# A helical minibinder against a Flavobacteriaceae metalloendopeptidase relative

The starting design is an 84-residue minibinder whose three helices and C-terminal tail lie against a largely loop-built surface. Its target is a Flavobacteriaceae membrane protein related to metalloendopeptidases, possibly just one domain of it.

Target sequence: MQKKYYNAQKFGENEHLGDDWNGVGGGNTDLGDPIYSIANGYVSNAENVYGGWGGNVIRIVHYIDNENQIESLYAHCDEIIIKKGDYIEKGQKIGTIGNNNGQYLAHLHLELRSQVGLPIGGGYSFDTEGYLDPTEYIKNHRN

Starting binder: QLPTKKEARRIMKRIKLTSRGLSDLAIEMQEEGKSKKDLDAIQSIKLDFNRKAFDFLDYVEELYGKEDPKFKKEVKSVRNGMPQ

In silico complex, binder last:
Amino acid sequence: MQKKYYNAQKFGENEHLGDDWNGVGGGNTDLGDPIYSIANGYVSNAENVYGGWGGNVIRIVHYIDNENQIESLYAHCDEIIIKKGDYIEKGQKIGTIGNNNGQYLAHLHLELRSQVGLPIGGGYSFDTEGYLDPTEYIKNHRN
Amino acid sequence: QLPTKKEARRIMKRIKLTSRGLSDLAIEMQEEGKSKKDLDAIQSIKLDFNRKAFDFLDYVEELYGKEDPKFKKEVKSVRNGMPQ
Repeated sequence: MQKKYYNAQKFGENEHLGDDWNGVGGGNTDLGDPIYSIANGYVSNAENVYGGWGGNVIRIVHYIDNENQIESLYAHCDEIIIKKGDYIEKGQKIGTIGNNNGQYLAHLHLELRSQVGLPIGGGYSFDTEGYLDPTEYIKNHRN
Repeated sequence: QLPTKKEARRIMKRIKLTSRGLSDLAIEMQEEGKSKKDLDAIQSIKLDFNRKAFDFLDYVEELYGKEDPKFKKEVKSVRNGMPQ
């Protein structure tokens, strides 16, 4: 039985730099749910961002072709089960959804960046240079 | 003394931006390799600010949100725009 998710705050909404994915059950019902990589890639960073992101953050570099790379960022992770330098396949579990010991309701914050290695950022900005709409990008590149 | 809707909206905008500024500072300090003591201090300030900000948001939502769906939506947007 496949769990359903909804986008609680979309890219561009309220200066948001990514998508916030919540389980349809609401509250903390998605706490501990698996997080899967959106594409093949290599883990560029996986660490706790104390104070800023309220949890663990995973960054994965994806090679679209020989000359084009994008980077996905997965925030608010409870567990990280991969490490920097690991090769990751599309759909591979990389961690679990968290809520920093209850400081906020569980959800996944997903970013997609058209430039690799940008500063980690804070998830909000009026300037979206270097960032992509994750839902639109994935939809347009599903094949 | 009760804030007007206009005053409440002004404060709500400042709350959102201040919360983001504290989060950005915490991230910057961690990237600069600041001590755990310094990171704990900024985290404490951020948590205390957010708690008091949520109290204010609850207050103005109670004052105006029941009779004004647009205002209620604006309060929700401010909550959603405050970094964790």

All structures and outcomes here are computed predictions, untested by experiment.

On helix 1, the binder's Lys16 and Arg20 engage the target's Asn14 and Glu15. Helices 1 and 2 both meet the target loop from Val49 to Gly52, while helix 3 and the tail reach the target's Gln9, Asn14, His76, Tyr104 and Tyr124. Each variant is built from, and compared with, the best design so far, called the incumbent.

## The end of helix 3

The first variant changes the binder's glycine 81 to histidine, and in the model it appears to impair binding severely. Gly81 only grazes the target's Gln9, Asn14 and Tyr124, yet with histidine the binder cannot be placed reliably. There may be little room here, or the helix end may need glycine's backbone freedom.

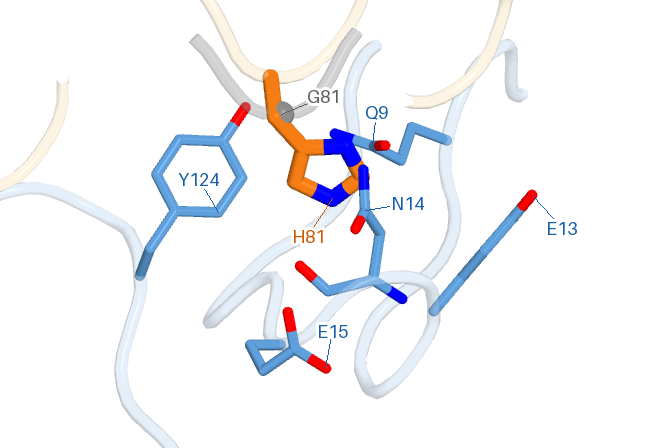
Glycine 81 to histidine, overlaid on the earlier pose near the target's Gln9, Asn14 and Tyr124, with the old side chain gray, the new one orange and target residues blue. These views use one predicted model apiece and draw its polar contacts as dashes; a bond that most other predictions lack is treated as absent in the text.

## Helices 1 and 2 at the glycine-rich loop

Once the binder's lysine 46 becomes tyrosine, binding is expected to increase greatly relative to the incumbent. On helix 2, Lys46 hydrogen-bonds to the backbone of the target's Gly51. Tyr46 instead lies against Gly51 and Gly52 and hydrogen-bonds to the target's Tyr104. Glycines leave their backbone exposed, which plausibly suits a flat ring. The binder's Ser23 and Gln43 also settle against Gly51, with Gln43 bonding to its backbone, while Ala26 and Ile27 leave the glycines. This variant becomes the incumbent.

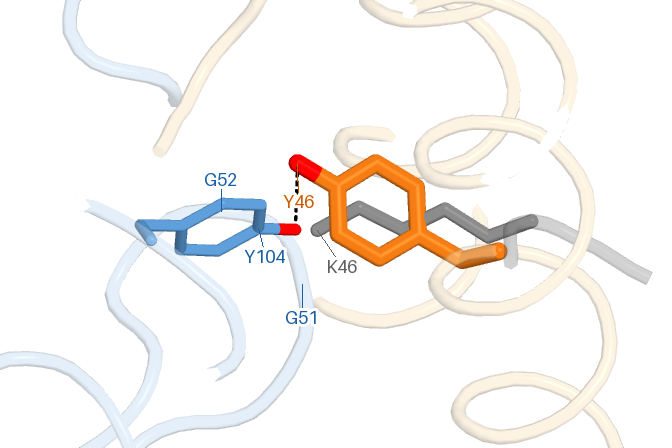
Lysine 46 to tyrosine, with the target's Gly51, Gly52 and Tyr104.

With isoleucine 27 changed to valine and leucine 47 to tyrosine, the predicted complex seems more tightly bound. On helix 1, Ile27 rests against the target's Trp53, which the shorter valine only brushes. On helix 2, Tyr47 keeps leucine's packing against the target's Gln103 and Tyr104 and adds packing and a hydrogen bond with Asn100. A ring with a polar tip seems suited to these amide side chains, but neither edit is tested alone. Both are carried forward in the new incumbent.

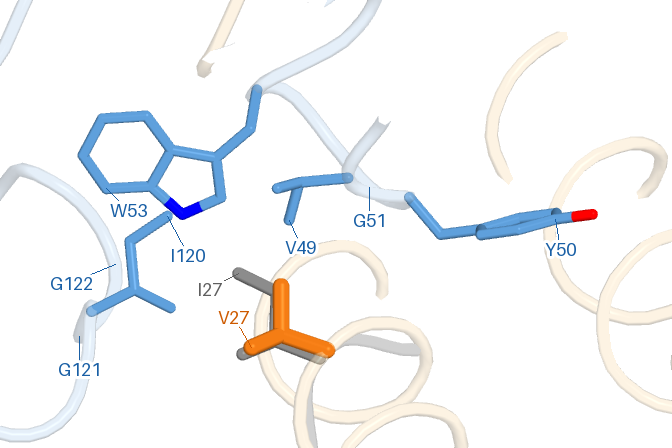
Isoleucine 27 to valine, with the target's Val49, Tyr50, Trp53, Ile120 and Gly121.

## The tail and its surroundings

As far as predicted binding goes, changing phenylalanine 54 to glycine and glutamine 84 to asparagine is about neutral. Helix 2 loses its hold on the target's Tyr104 through binder residues 47, 50 and 54. At the tail's tip, Asn84 preserves glutamine's backbone hydrogen bond to the target's His76 and its packing against Tyr104. The helix 2 contacts may be dispensable, or the edits may offset each other. The incumbent stays.

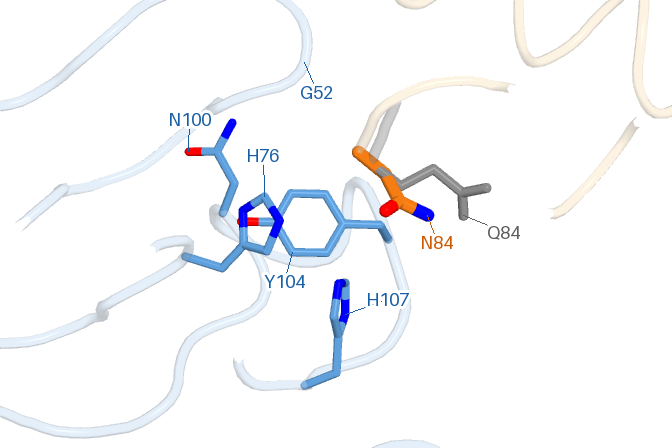
Glutamine 84 to asparagine, with the target's His76, Tyr104 and His107.

Were the binder to change proline 83 to arginine and glutamine 84 to asparagine, the predicted result would be weaker binding. Pro83 lies against the target's Tyr124. Arg83 bonds to that residue through its backbone, meets Tyr104 and His107, and forms a salt bridge with the target's Asp20. Asn84 shifts toward the target's Gly52, Trp53 and Gly122, and helix 2 again releases Tyr104. New contacts need not mean a better design: perhaps losing proline's rigidity costs more than they repay.

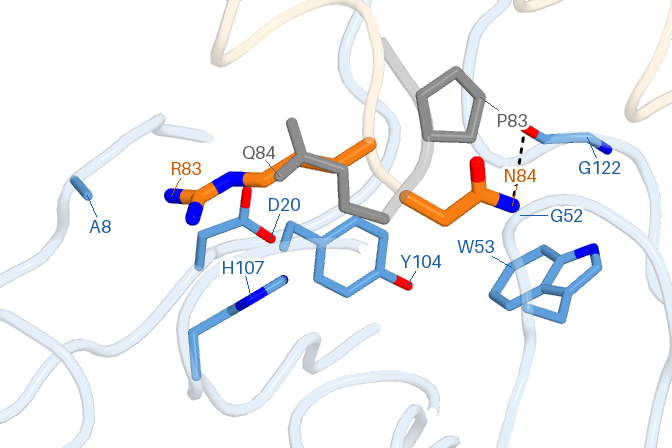
Proline 83 to arginine and glutamine 84 to asparagine, with the old binder overlaid on the new pose near the target's Asp20, Trp53, Tyr104 and His107.

The next variant changes glycine 81 to serine, which appears to impair modeled binding. Like glycine, serine only skims the target's Asn14 and Tyr124. The binder's neighboring Asn80 loses its backbone hydrogen bond to the target's Gln9, and Asn50 and Phe54 leave the target's Tyr104 as Pro83 reaches it. Together with the histidine result, this suggests that even a small side chain disturbs the helix end.

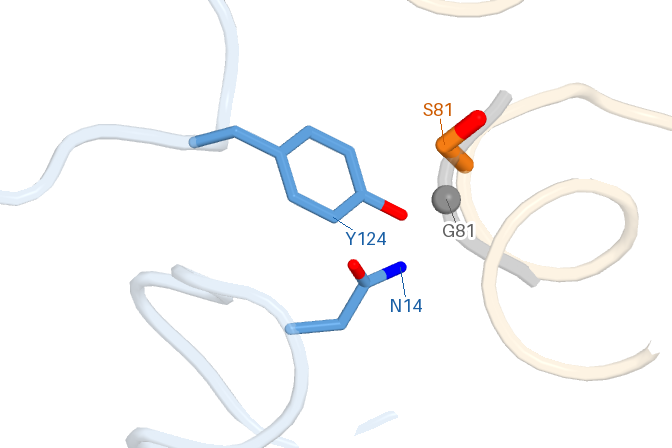
Glycine 81 to serine, with the target's Asn14 and Tyr124.

Once lysine 16 becomes arginine and glutamine 84 becomes asparagine, binding is expected to decrease. Lys16 hydrogen-bonds to the target's Asn14 and forms a salt bridge with Glu15, whereas arginine hardly reaches either despite its matching charge. Asn84 stays against the target's Tyr104 but trades His76 for His107. The lost salt bridge is a plausible cause, although the paired edits leave that open.

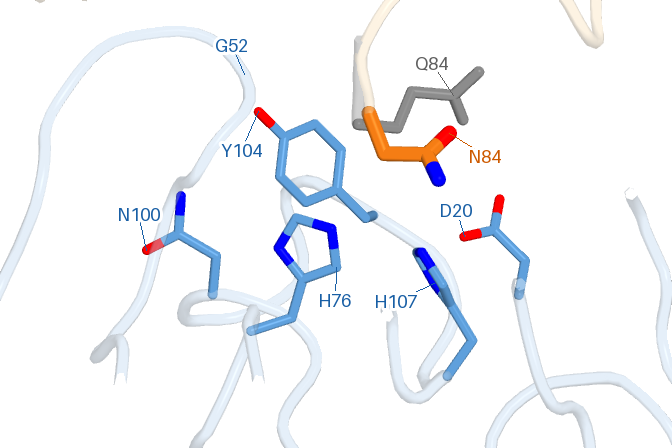
Glutamine 84 to asparagine, with the target's His76, Tyr104 and His107.

## Contacts with the target's Tyr50 and Tyr124

With leucine 39 changed to asparagine, the modeled complex seems about as tightly bound. Either side chain on helix 2 rests against the target's Tyr50, and the binder's Gln30 regains contact with the target's Val49. Position 39 apparently need not be hydrophobic, but the incumbent keeps its leucine.

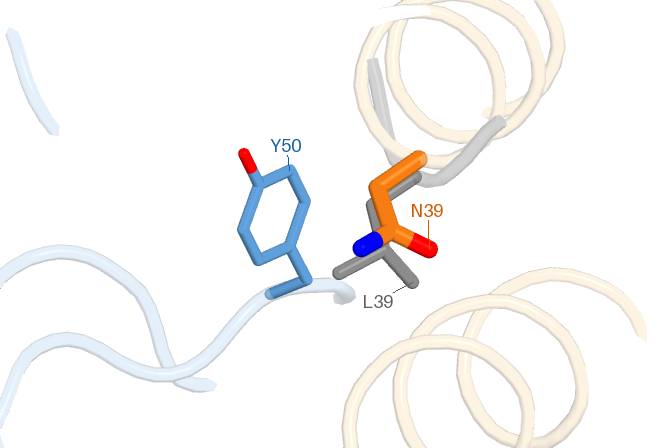
Leucine 39 to asparagine, with the target's Tyr50.

For predicted binding, changing arginine 20 to serine and glutamine 43 to tyrosine is highly detrimental. In the incumbent, Arg20 pairs with the target's Glu15, hydrogen-bonds to the Asn14 backbone and leans on Tyr124. Gln43 fits against the target's Tyr50 and Gly51, bonding to the latter's backbone. The variant has no dependable pose, so its contacts cannot be read. Serine may be too short, tyrosine too bulky, or both.

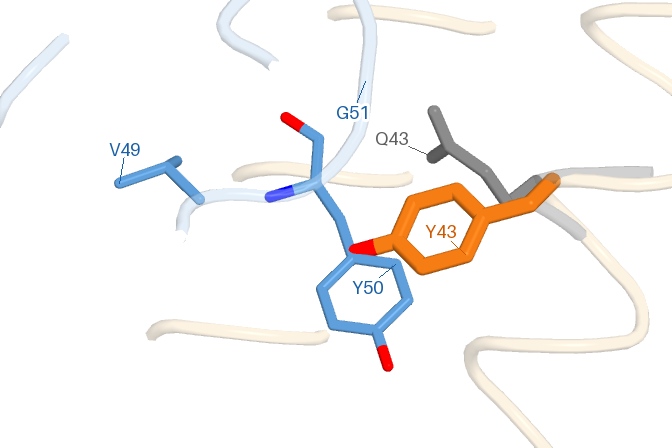
Glutamine 43 to tyrosine, overlaid on the earlier pose beside the target's Val49, Tyr50 and Gly51.

Were the tail's methionine 82 changed to lysine, the expected result would be reduced binding. Both residues make only glancing contact with the target's Tyr124, so the direct contacts do not explain the decline. The binder's Pro83 does leave Tyr124, and Asn50 and Phe54 leave the target's Tyr104, hinting that the tail sits differently.

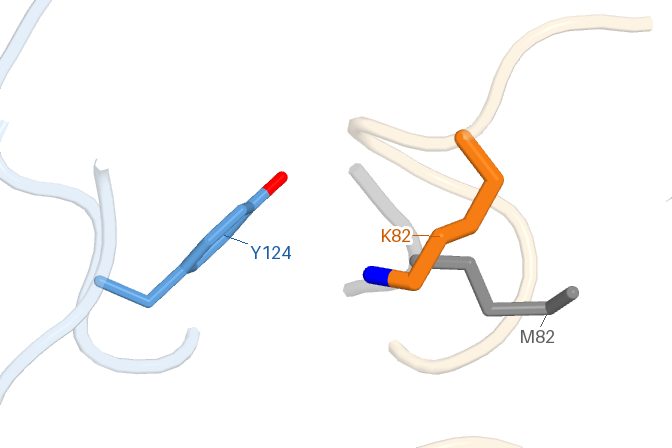
Methionine 82 to lysine, with the target's Tyr124.

Modeled next are alanine 26 to serine and glutamine 84 to asparagine, which together appear to impair binding. Ser26 on helix 1 touches the target's Tyr50 as alanine does. Asn84 retains the target's His76 and Tyr104 and adds a backbone bond to His107, while the binder's Tyr47 slips off Tyr104. These modest shifts offer no clear explanation, and neither edit can be singled out.

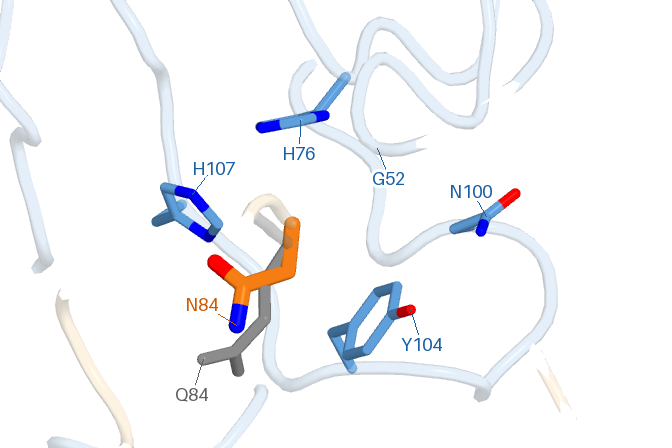
Glutamine 84 to asparagine, with the target's His76, Tyr104 and His107.

## The polar side chains of helices 1 and 2

Once arginine 20 becomes leucine and glutamine 30 becomes tyrosine, binding is expected to fall sharply. Leu20 still touches the target's Tyr124 but cannot bond to Asn14 or Glu15. Gln30 hydrogen-bonds to the backbone of the target's Asn48 and Tyr50; tyrosine keeps the Asn48 bond and exchanges the other for one to the target's Glu47. The binder's Ser23 and Ala26 lose their grip on the same loop. New contacts with the target's Ile120 and Gly121 apparently cannot compensate.

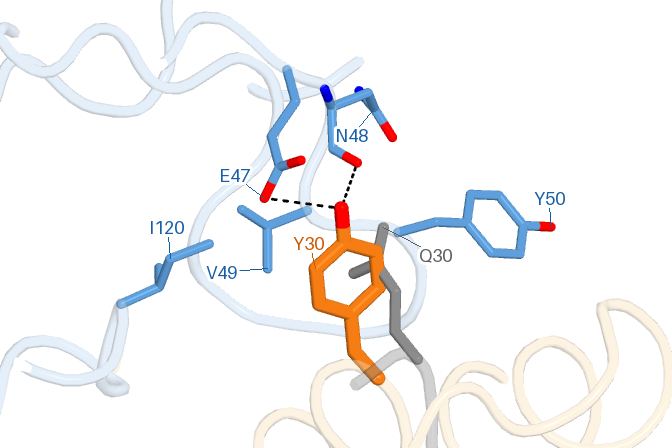
Glutamine 30 to tyrosine, with the target's Glu47, Asn48, Val49 and Tyr50.

With lysine 16 changed to glutamate and glutamine 30 to alanine, the predicted complex seems far more loosely bound. Glu16 keeps no lasting contact with the target, as might be expected of a negative charge near its Glu15. Ala30 has no amide for the backbone bonds and scarcely meets the target's Tyr50. Helix 1 thus loses polar contacts at both ends, though each edit's share is unknown.

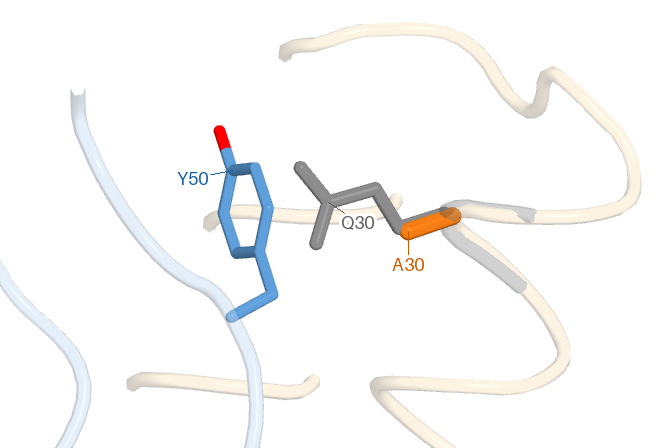
Glutamine 30 to alanine, with the old binder overlaid on the new pose beside the target's Tyr50.

As far as computed binding goes, glutamine 43 to lysine is strongly detrimental. Lysine still lies against the target's Tyr50 but gives up both packing and hydrogen bonding with Gly51. The binder's Asp40 also loses its bond to Tyr50, and Gln84 its bond to the target's His76. This lone edit suggests that the loop prefers glutamine's neutral amide to a longer, charged group.

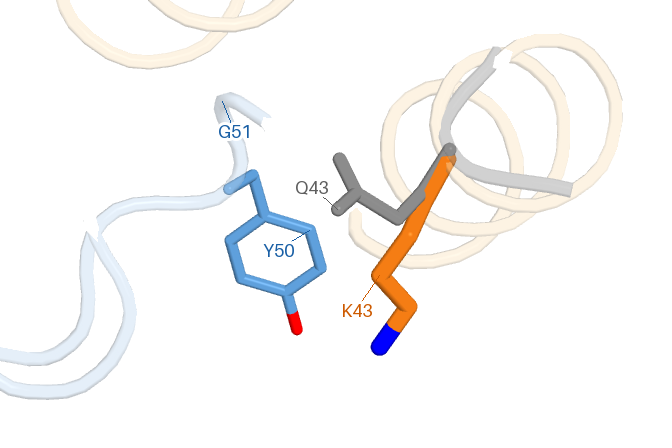
Glutamine 43 to lysine, with the target's Tyr50 and Gly51.

Were arginine 20 changed to lysine, the predicted result would be a large loss of binding. Lysine abandons the target's Asn14 and Glu15 and only brushes Tyr124, while the binder's Pro83 moves from Tyr124 to Tyr104. Positive charge alone seems insufficient. Arginine's longer reach and broad, flat guanidinium group probably let it serve all its partners at once.

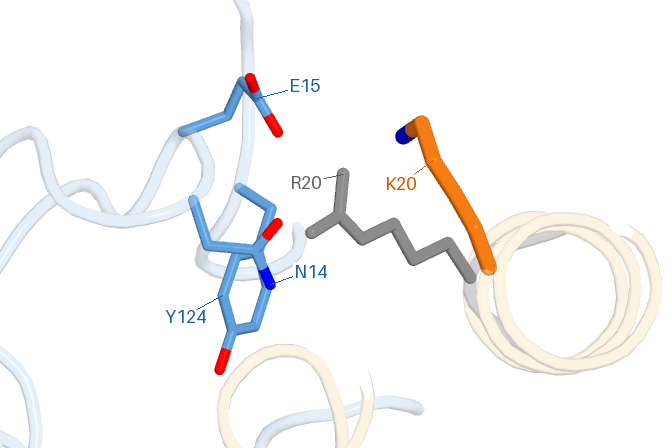
Arginine 20 to lysine, with the target's Asn14, Glu15 and Tyr124.

Changing the binder's arginine 20 to valine and asparagine 50 to tyrosine appears to impair modeled binding severely. Valine makes none of arginine's contacts. On helix 2, the new tyrosine replaces asparagine's hydrogen bond to the target's Tyr104 with packing, and the binder's Phe54 leaves that ring. Given the lysine result, losing Arg20 could suffice to explain this, so the effect at position 50 is unresolved.

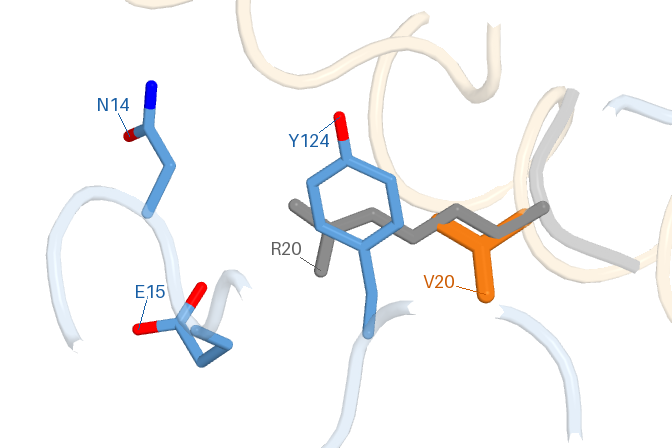
Arginine 20 to valine, with the target's Asn14, Glu15 and Tyr124.

## What this target wants

The best design carries lysine 46 to tyrosine, isoleucine 27 to valine and leucine 47 to tyrosine. It is predicted to bind far better than the start, with a confidently modeled interface.

Final binder: QLPTKKEARRIMKRIKLTSRGLSDLAVEMQEEGKSKKDLDAIQSIYYDFNRKAFDFLDYVEELYGKEDPKFKKEVKSVRNGMPQ

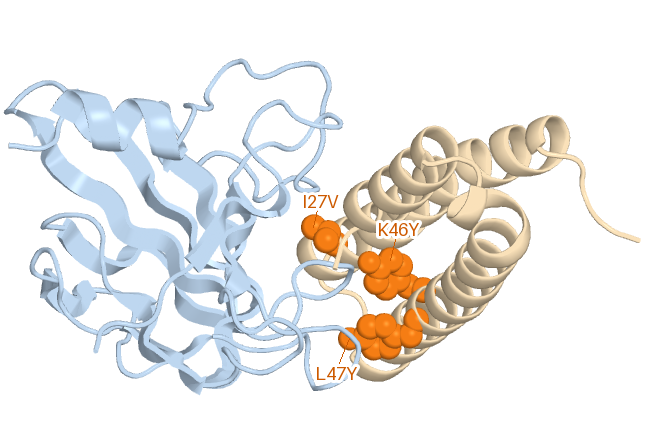
The final complex, with the target pale blue, the binder pale orange and side chains that differ from the start as orange spheres.

The predictions favor tyrosine at binder position 46, lying over the target's Gly51 and Gly52, and glutamine at 43, bonding to that loop's backbone. They favor arginine at 20, spanning the target's Asn14, Glu15 and Tyr124, and glycine at 81. Tyr47 with Val27 is favored as a pair. Lys16, Gln30 and Pro83 also look worth keeping, though they are changed only alongside other edits.

Position 39 accepts asparagine, and position 54 tolerates glycine when paired with Asn84, in both cases without predicted gain. The predictions argue against lysine at 20, 43 or 82, against adding a side chain at 81, and against assuming that a matching charge or extra contacts will make a better binder.